# Side-chain substitutions in an antibody Fv modelled against a DUF732 protein

The target was a DUF732 domain-containing protein from Mycolicibacterium anyangense.

Target sequence: MAVGLMLGFRAAPAEAVEAWECDIMMPAADRIETALNMVSPNGTPFYVAGQLRNALSPLYGLTAPTSVDLRIRSVLVAADIDNSDPYRPASPEQLATDLATARQDLAAVRADCAP

Starting Fv, numbered sequentially along each chain: VH: QVQLVQSGAEVKKPGSSVKVSCKASGYTYKYQEIHWVRQAPGQGLEWIGYIVIDLGFAEYNQKFKDKATITADESTNTAYMELSSLRSEDTAVYYCARHDGEGEYWGQGTLVTVSS VL: DIQMTQSPSTLSASVGDRVTITCSASSSDGFVHWYQQKPGKAPKLLIYTTYYLASGVPARFSGSGSGTEFTLTISSLQPDDFATYYCHQFSGLSATFGQGTKVEVK

Modelled complex:
Amino acid sequence: MAVGLMLGFRAAPAEAVEAWECDIMMPAADRIETALNMVSPNGTPFYVAGQLRNALSPLYGLTAPTSVDLRIRSVLVAADIDNSDPYRPASPEQLATDLATARQDLAAVRADCAP
Amino acid sequence: QVQLVQSGAEVKKPGSSVKVSCKASGYTYKYQEIHWVRQAPGQGLEWIGYIVIDLGFAEYNQKFKDKATITADESTNTAYMELSSLRSEDTAVYYCARHDGEGEYWGQGTLVTVSS
Amino acid sequence: DIQMTQSPSTLSASVGDRVTITCSASSSDGFVHWYQQKPGKAPKLLIYTTYYLASGVPARFSGSGSGTEFTLTISSLQPDDFATYYCHQFSGLSATFGQGTKVEVK
């Protein structure tokens, strides 16, 4: 009982996400998922990178670990599509890896914010 | 507890380059995101770009992508920004900044003066 | 290029006044952060994600807005609040600060 109060404000990793954070995270996750579903092995439309960056934008104010993970992997997917990272050249293998990780991070966000 | 300590002021000639460092300390999340922002004398703030130290992943404001190179050394938890082909309009205070859920942390600023 | 426009550029006010600063952003779905900066100091975060007070920020500060229009309000101006205020948005491959609003003694 007293242990819960001691842990709730300092144990940042793996702590419960606040309700107001989920009010931001869940709409962003839905938009991110829509953009990720447009990624295709037969060629991804160029505008998808922009849509993905717009979808993840609300997450920049958040520090919940699952929110940060989703944002970072989503921006890596966007960079893989438009080849914008000067230090990590895009490749089909990198895109596939980042996409798979982004989908795992999506599931983690949804789990953290589940009713 | 998070601190960002930047390298000291620089005076440079036009056409040269400068490398500013930003050493981060304290507790960190899985990914450390260090942003670079500049402020010319009497002017507002301009965002330059950021790096995720743990990944070496950087993105730039398009205005600065031919001016700035942002790198990191994960072993020392230090971000670097190199400015090339310096001109007088690059005279500014350069800040590094990190945001986390308990607050936002800024370095003390590094004055870069470009003069002949 | 993303544009953020603040209004007014300069505001003269007295202690106790209600102060409202407006920011127009080019992104219709974004959130803004508000910063306070005093001469010779790094900016200090006041409001993050349009609505939420940063740690240690007095309750007289508040943020509101949606779409492309956002406001920072100081309900009763205090002597410590004379400073320059910036709105900021991270969107796409760029992040933009407004040009600033200087709040000065009337």

All structures and binding effects described here were predicted by computation, and none was measured.

## Step 1: VH Val52 to Ala

With alanine in place of VH Val52, predicted binding was far worse. The valine, in CDR-H2, had only grazed the target's Ile72, yet the variant could not be placed reliably. So light a contact did not explain the loss; the branched side chain may have supported its own loop.

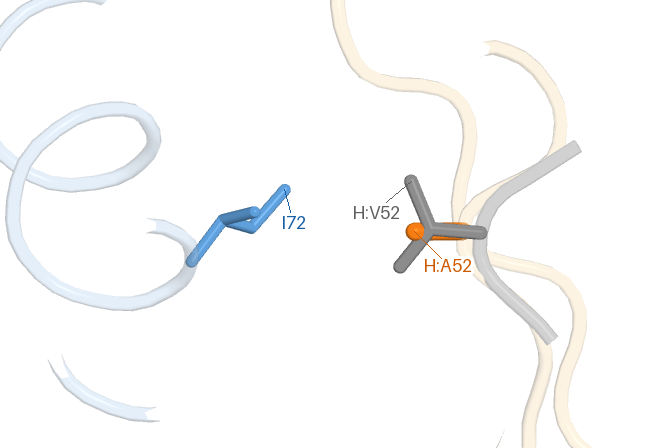
Alanine in place of VH Val52 near target Ile72, with the old side chain gray, the new one orange and the target blue. In every panel, a dashed line is a polar contact in that particular model; some don't hold up in repeat predictions, and the text doesn't count them.

## Step 2: VH Glu102 to Arg; VL Tyr52 to Arg, Ser91 to Asn

With arginine in place of both VH Glu102 and VL Tyr52, and asparagine in place of VL Ser91, computed binding was on par with that of the working design, still the starting Fv. In CDR-H3, Arg102 traded faint contacts with target Phe9 and Arg10 for a salt bridge to Glu15. In CDR-L2, Arg52 lay against target Trp20, as the tyrosine had, and paired with Glu18. Position 91, in CDR-L3, remained in light contact. The new ion pairs may have been too exposed to repay their desolvation, and nothing was kept.

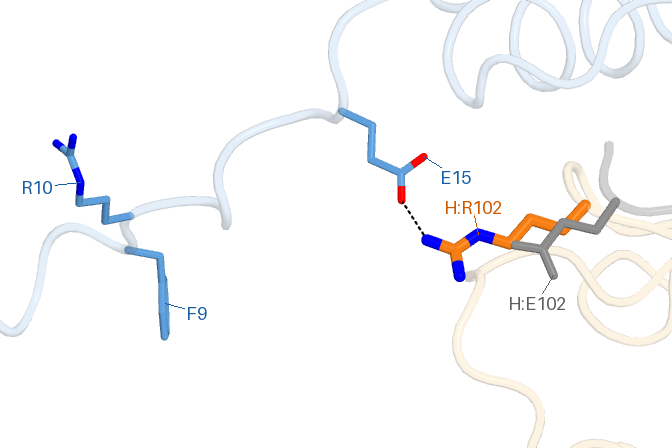
Arginine in place of VH Glu102, with target Phe9, Arg10 and Glu15.

## Step 3: VH Tyr29 to Gln

Glutamine in place of VH Tyr29 was predicted to be roughly affinity-neutral and was not adopted. This CDR-H1 tyrosine had made no steady contact. The glutamine brushed target Thr63, while VH Tyr31 lost its hydrogen bond to target Arg73.

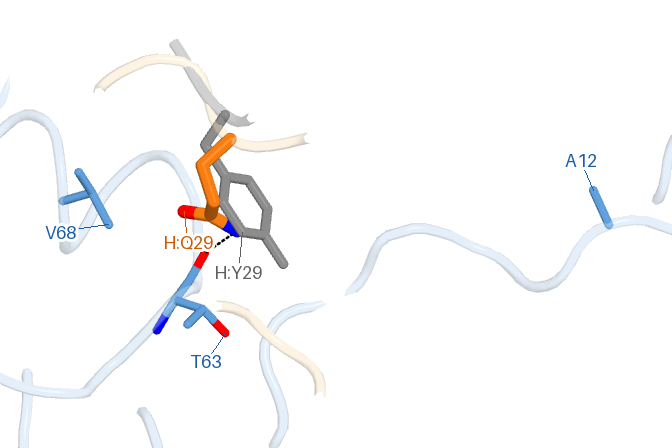
Glutamine in place of VH Tyr29, with target Ala12, Thr63 and Val68.

## Step 4: VH Phe57 to Lys, Asp100 to Glu; VL Thr49 to Arg, Phe90 to Met

Relative to the working design, lysine in place of VH Phe57, glutamate in place of VH Asp100, arginine in place of VL Thr49 and methionine in place of VL Phe90 seemed strongly to disfavor the modelled complex. No dependable pose emerged. Phe57, in CDR-H2, had covered target Val75, Leu76, Ala79 and Asp85, and Phe90, in CDR-L3, had rested on target Tyr60. Asp100 and Thr49 had touched the target only lightly. Lysine seemed ill suited to a largely nonpolar patch, but no substitution could be blamed alone.

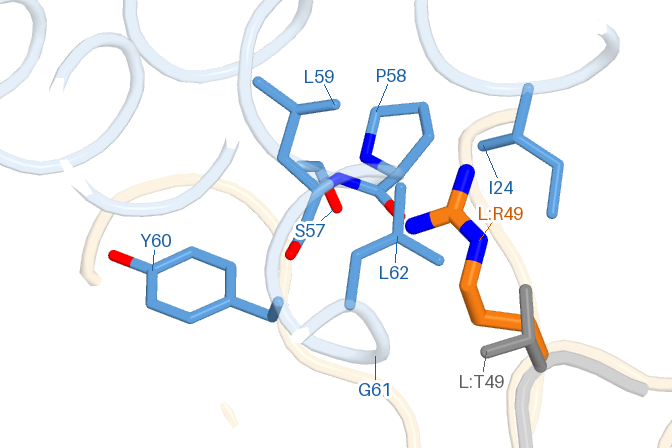
Arginine in place of VL Thr49, laid onto the earlier design's pose, with target Ile24 and Ser57 through Leu62.

## Step 5: VH Lys30 to Glu, Phe57 to Tyr; VL Thr49 to Ile, Tyr52 to Phe

Modelling suggested that glutamate in place of VH Lys30, tyrosine in place of VH Phe57, isoleucine in place of VL Thr49 and phenylalanine in place of VL Tyr52 greatly loosened binding. Again the pose was unresolved. Lys30, in CDR-H1, had paired with target Asp69, which would probably repel a glutamate. The hydroxyl added at VH 57, the hydroxyl removed at VL 52 or the bulkier VL 49 might also have contributed.

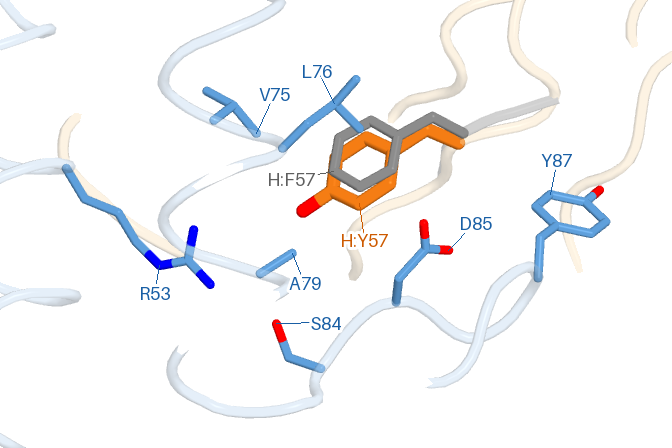
Tyrosine in place of VH Phe57, with target residues including Val75, Leu76, Ala79 and Asp85.

## Step 6: VH Asp54 to Asn, Asp100 to Leu; VL Tyr52 to Arg, Ser91 to Asn

Asparagine in place of VH Asp54, leucine in place of VH Asp100, arginine in place of VL Tyr52 and asparagine in place of VL Ser91 were tried together, and predicted binding rose. This became the working design.

Neither new VH residue touched the target steadily. VL Arg52 stayed on target Trp20, VL Asn91 settled more closely on target Ser57, and VL Thr49 gained packing and a backbone hydrogen bond at target Gly61. Both VL substitutions had appeared in the neutral step 2, so removing the VH carboxylates may have helped, although this was not isolated.

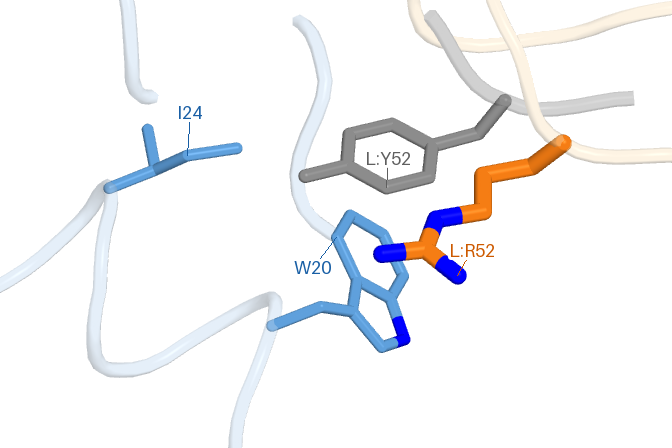
Arginine in place of VL Tyr52, with target Trp20 and Ile24.

## Step 7: VL Phe90 to Val

With valine in place of VL Phe90, computed binding was worse, and phenylalanine stayed. Both packed against target Tyr60, but the small aliphatic side chain presumably covered its ring less well.

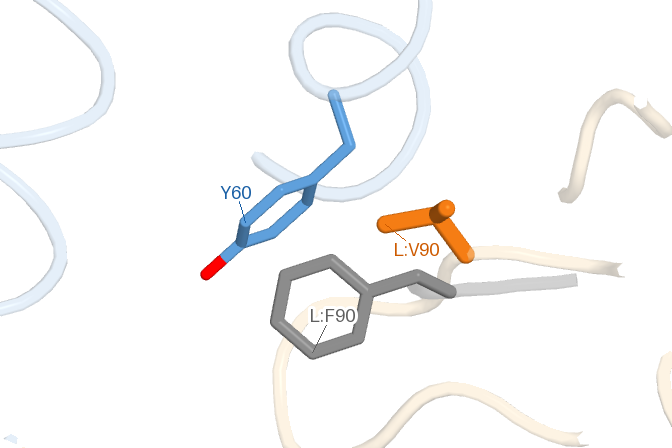
Valine in place of VL Phe90, beside target Tyr60.

## Step 8: VL His33 to Tyr

With tyrosine in place of VL His33, predicted binding matched that of the working design. In CDR-L1, the histidine had skimmed target Tyr60 and Gly61, whereas the tyrosine packed on Tyr60 and hydrogen-bonded to its backbone. Other contacts formed, but VL Thr49 lost its hold on target Gly61, and VH Thr69 left target Tyr87. Gains and losses apparently cancelled, and histidine was retained.

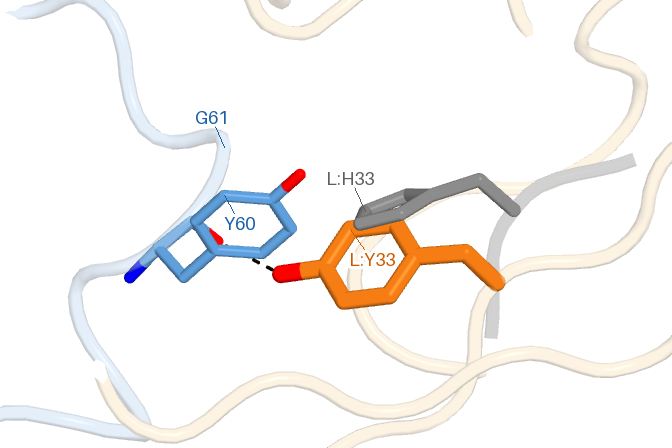
Tyrosine in place of VL His33, with target Tyr60 and Gly61.

## Step 9: VH Leu55 to Thr; VL Tyr48 to Leu, Arg52 to Asn

The variant with threonine in place of VH Leu55, leucine in place of VL Tyr48 and asparagine in place of VL Arg52 had lower predicted affinity and was dropped. Thr55, in CDR-H2, packed on target Leu76, where leucine had made diffuse, light contacts. Framework position 48 and position 52 both still met target Trp20, though smaller side chains may have covered the indole less effectively. Packing elsewhere was both gained and lost, leaving the cause uncertain.

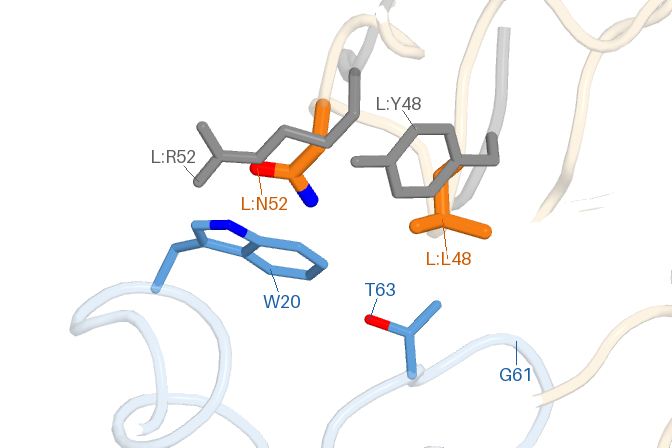
Leucine in place of VL Tyr48 and asparagine in place of VL Arg52, with target Trp20, Gly61 and Thr63.

## Step 10: VH Ala58 to Ser, Gly101 to Asn; VL Phe31 to Glu

Relative to the working design, serine in place of VH Ala58, asparagine in place of VH Gly101 and glutamate in place of VL Phe31 seemed to leave modelled complex formation unaffected. Position 58 stayed peripheral, and Asn101 packed on target Thr63, which glycine had only grazed. In CDR-L1, Glu31 gave up the phenylalanine's packing on target Ile24 and Pro58. VL Asp29 gained a salt bridge to target Arg31, while VL Thr49 lost target Gly61. None of the substitutions was kept.

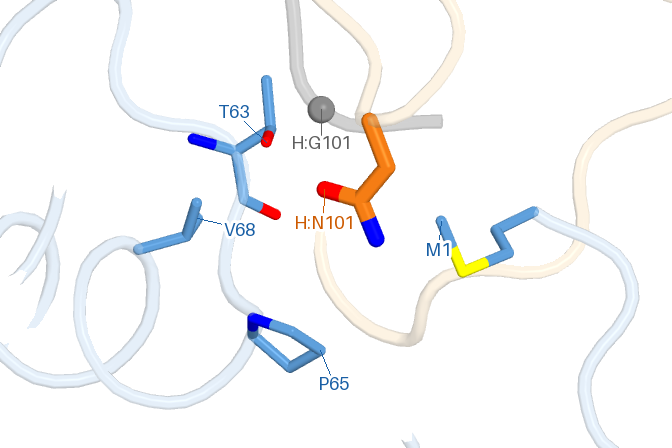
Asparagine in place of VH Gly101, with target Met1, Thr63, Pro65 and Val68.

## Step 11: VH Gln32 to Lys, Glu102 to Arg; VL Phe31 to Asn

The modelled complex suggested that lysine in place of VH Gln32, arginine in place of VH Glu102 and asparagine in place of VL Phe31 tightened binding. All were carried forward.

Position 32, in CDR-H1, made no steady contact before or after. Arg102 paired with target Glu21 and packed on Thr63, where the glutamate had been unengaged. Asn31 exchanged nonpolar packing for a hydrogen bond to the backbone of target Pro58. VH His35 and Leu100 closed on target Tyr60, and VL Asp29 paired with target Arg31, although VL Thr49 lost its hydrogen bond. Better charge matching was plausible, but Arg102 had also featured in step 2, and the credit could not be divided.

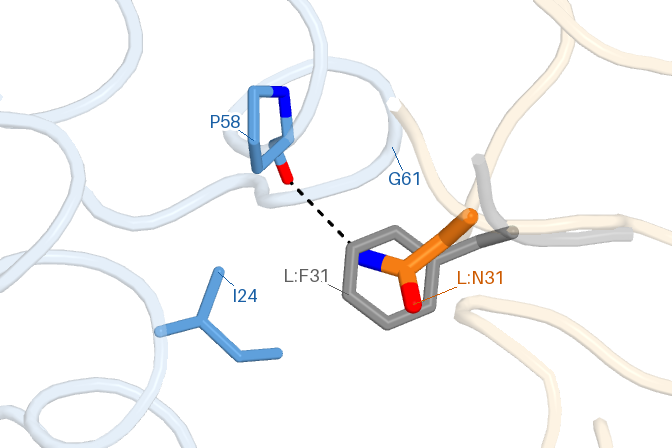
Asparagine in place of VL Phe31, with target Ile24, Pro58 and Gly61.

## Step 12: VL Leu93 to Ser

Serine was tried in place of VL Leu93, and computed binding held steady. Both residues lay against target Arg53, suggesting that this CDR-L3 contact needed little nonpolar bulk. Leucine remained.

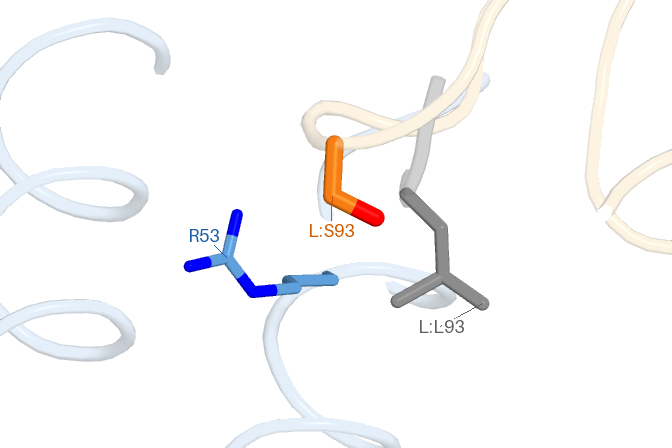
Serine in place of VL Leu93, beside target Arg53.

## Step 13: VH Tyr50 to Ile, Leu55 to Tyr; VL Phe90 to Trp

With isoleucine in place of VH Tyr50, tyrosine in place of VH Leu55 and tryptophan in place of VL Phe90, predicted binding was far worse. Ile50, in CDR-H2, lost a faint contact with target Val75. Yet Tyr55 hydrogen-bonded to target Arg73 and packed on Leu76, and Trp90 reached target Arg71 as well as Tyr60. The contacts did not account for the decline; crowding by the larger rings or lost support from Tyr50 was possible. The variant was discarded.

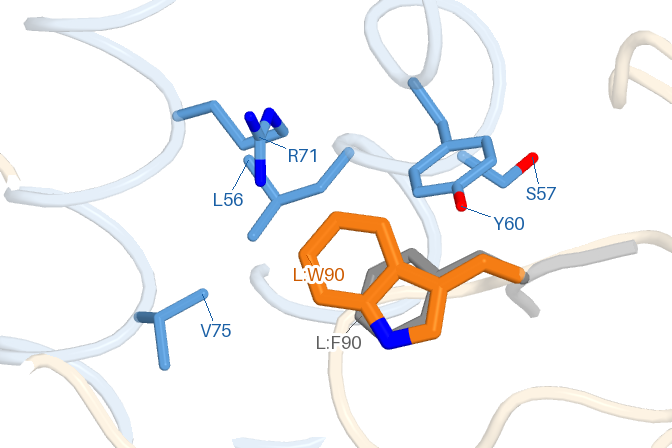
Tryptophan in place of VL Phe90, with target Leu56, Ser57, Tyr60, Arg71 and Val75.

## Step 14: VL Asp29 to Gln

With glutamine in place of VL Asp29, modelled binding fell below that of the working design. The CDR-L1 aspartate had paired with target Arg31 and packed on Asn54, while the neutral amide made no steady contact. The negative charge probably mattered, and aspartate stayed.

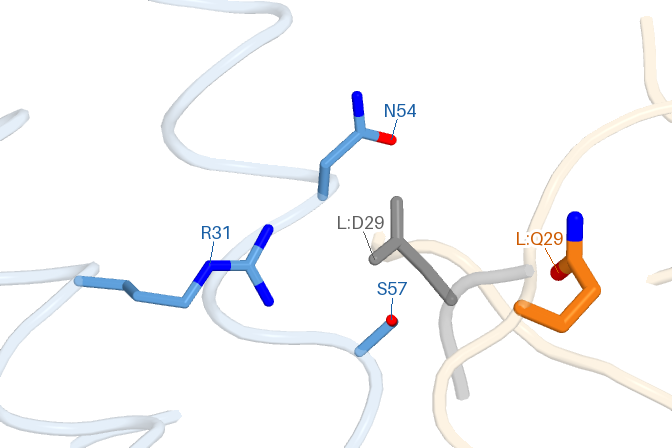
Glutamine in place of VL Asp29, with target Arg31, Asn54 and Ser57.

## Step 15: VH Lys30 to Arg

Arginine in place of VH Lys30 was an affinity-neutral change in the prediction. The salt bridge to target Asp69 persisted, so either cation appeared to serve. Lysine was retained.

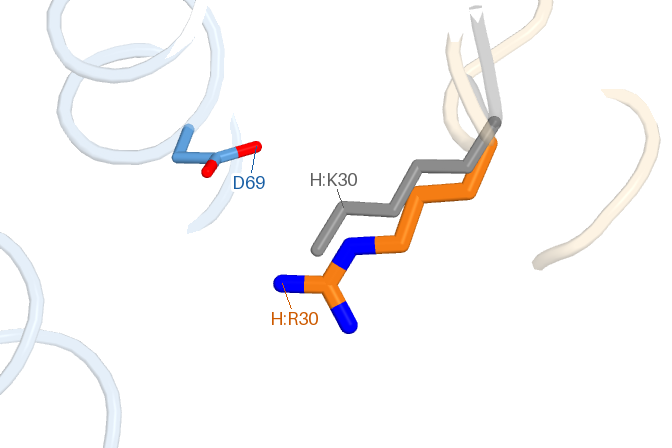
Arginine in place of VH Lys30, beside target Asp69.

## Step 16: VH Leu100 to Pro

Relative to the working design, proline in place of VH Leu100 seemed to favor the modelled complex, and it was adopted. Proline gave up the leucine's backbone hydrogen bond to target Tyr60 but still packed on that residue. VH His99 joined the packing, VL His33 hydrogen-bonded to the Tyr60 backbone, and VH Arg102 added a salt bridge to target Glu18. The ring may have held CDR-H3 in a shape that suited its neighbors.

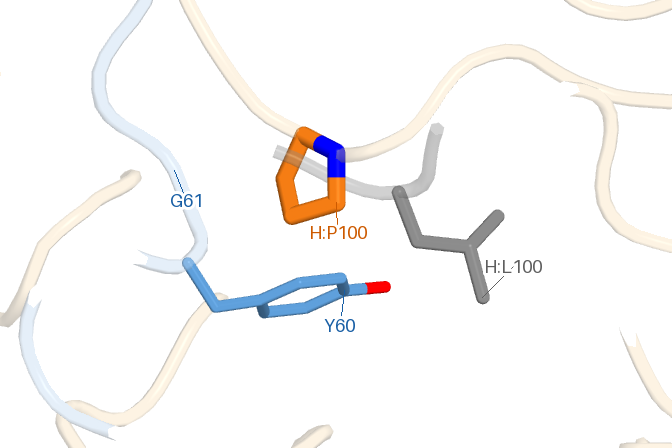
Proline in place of VH Leu100, with target Tyr60 and Gly61.

## The resulting design

The best design combined steps 6, 11 and 16, carrying Lys32, Asn54, Pro100 and Arg102 in VH and Asn31, Arg52 and Asn91 in VL. It was predicted to bind far better than the starting Fv, with a confidently modelled interface.

Final sequence: VH: QVQLVQSGAEVKKPGSSVKVSCKASGYTYKYKEIHWVRQAPGQGLEWIGYIVINLGFAEYNQKFKDKATITADESTNTAYMELSSLRSEDTAVYYCARHPGRGEYWGQGTLVTVSS VL: DIQMTQSPSTLSASVGDRVTITCSASSSDGNVHWYQQKPGKAPKLLIYTTYRLASGVPARFSGSGSGTEFTLTISSLQPDDFATYYCHQFNGLSATFGQGTKVEVK

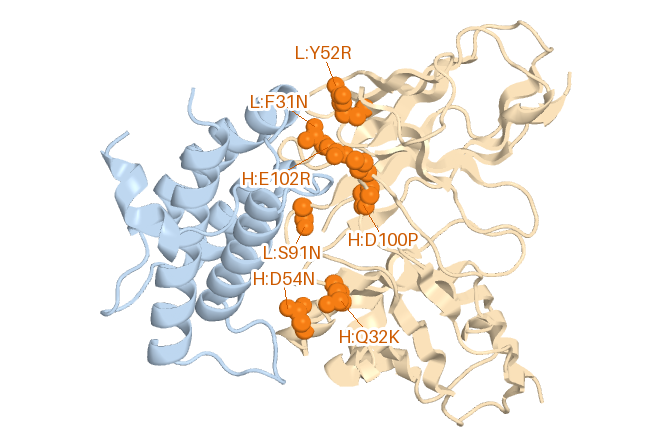
The final complex, with the target pale blue, the binder pale orange and side chains differing from the start as orange spheres.

## What the predictions favored

The predictions favored enclosing target Tyr60 with rings: VH His35, His99 and Pro100, and VL His33, His88 and Phe90. Nonpolar surfaces were met by VH Phe57 at target Val75, Leu76 and Ala79, by VH Tyr29 and Tyr31 along the helix from Pro65 to Arg73, and by the large VL Tyr48 and Arg52 at target Trp20.

Around these lay complementary charges. Cations at VH 30 and 102 faced target Asp69 and the Glu18/Glu21 pair, respectively. VH Glu33, VH Glu59 and VL Asp29 faced target Arg71, Arg53 and Arg31, in that order. VL 31 and 93 tolerated polar side chains.

The clearest substitutions to avoid were those that shrank VH Val52 or VL Phe90 or neutralized VL Asp29. Replacing VH Phe57, reversing the charge at VH 30, trimming the residues on target Trp20 and enlarging VL 90 were also suspect, though seen only in combination. Added contacts alone did not reliably improve predicted binding.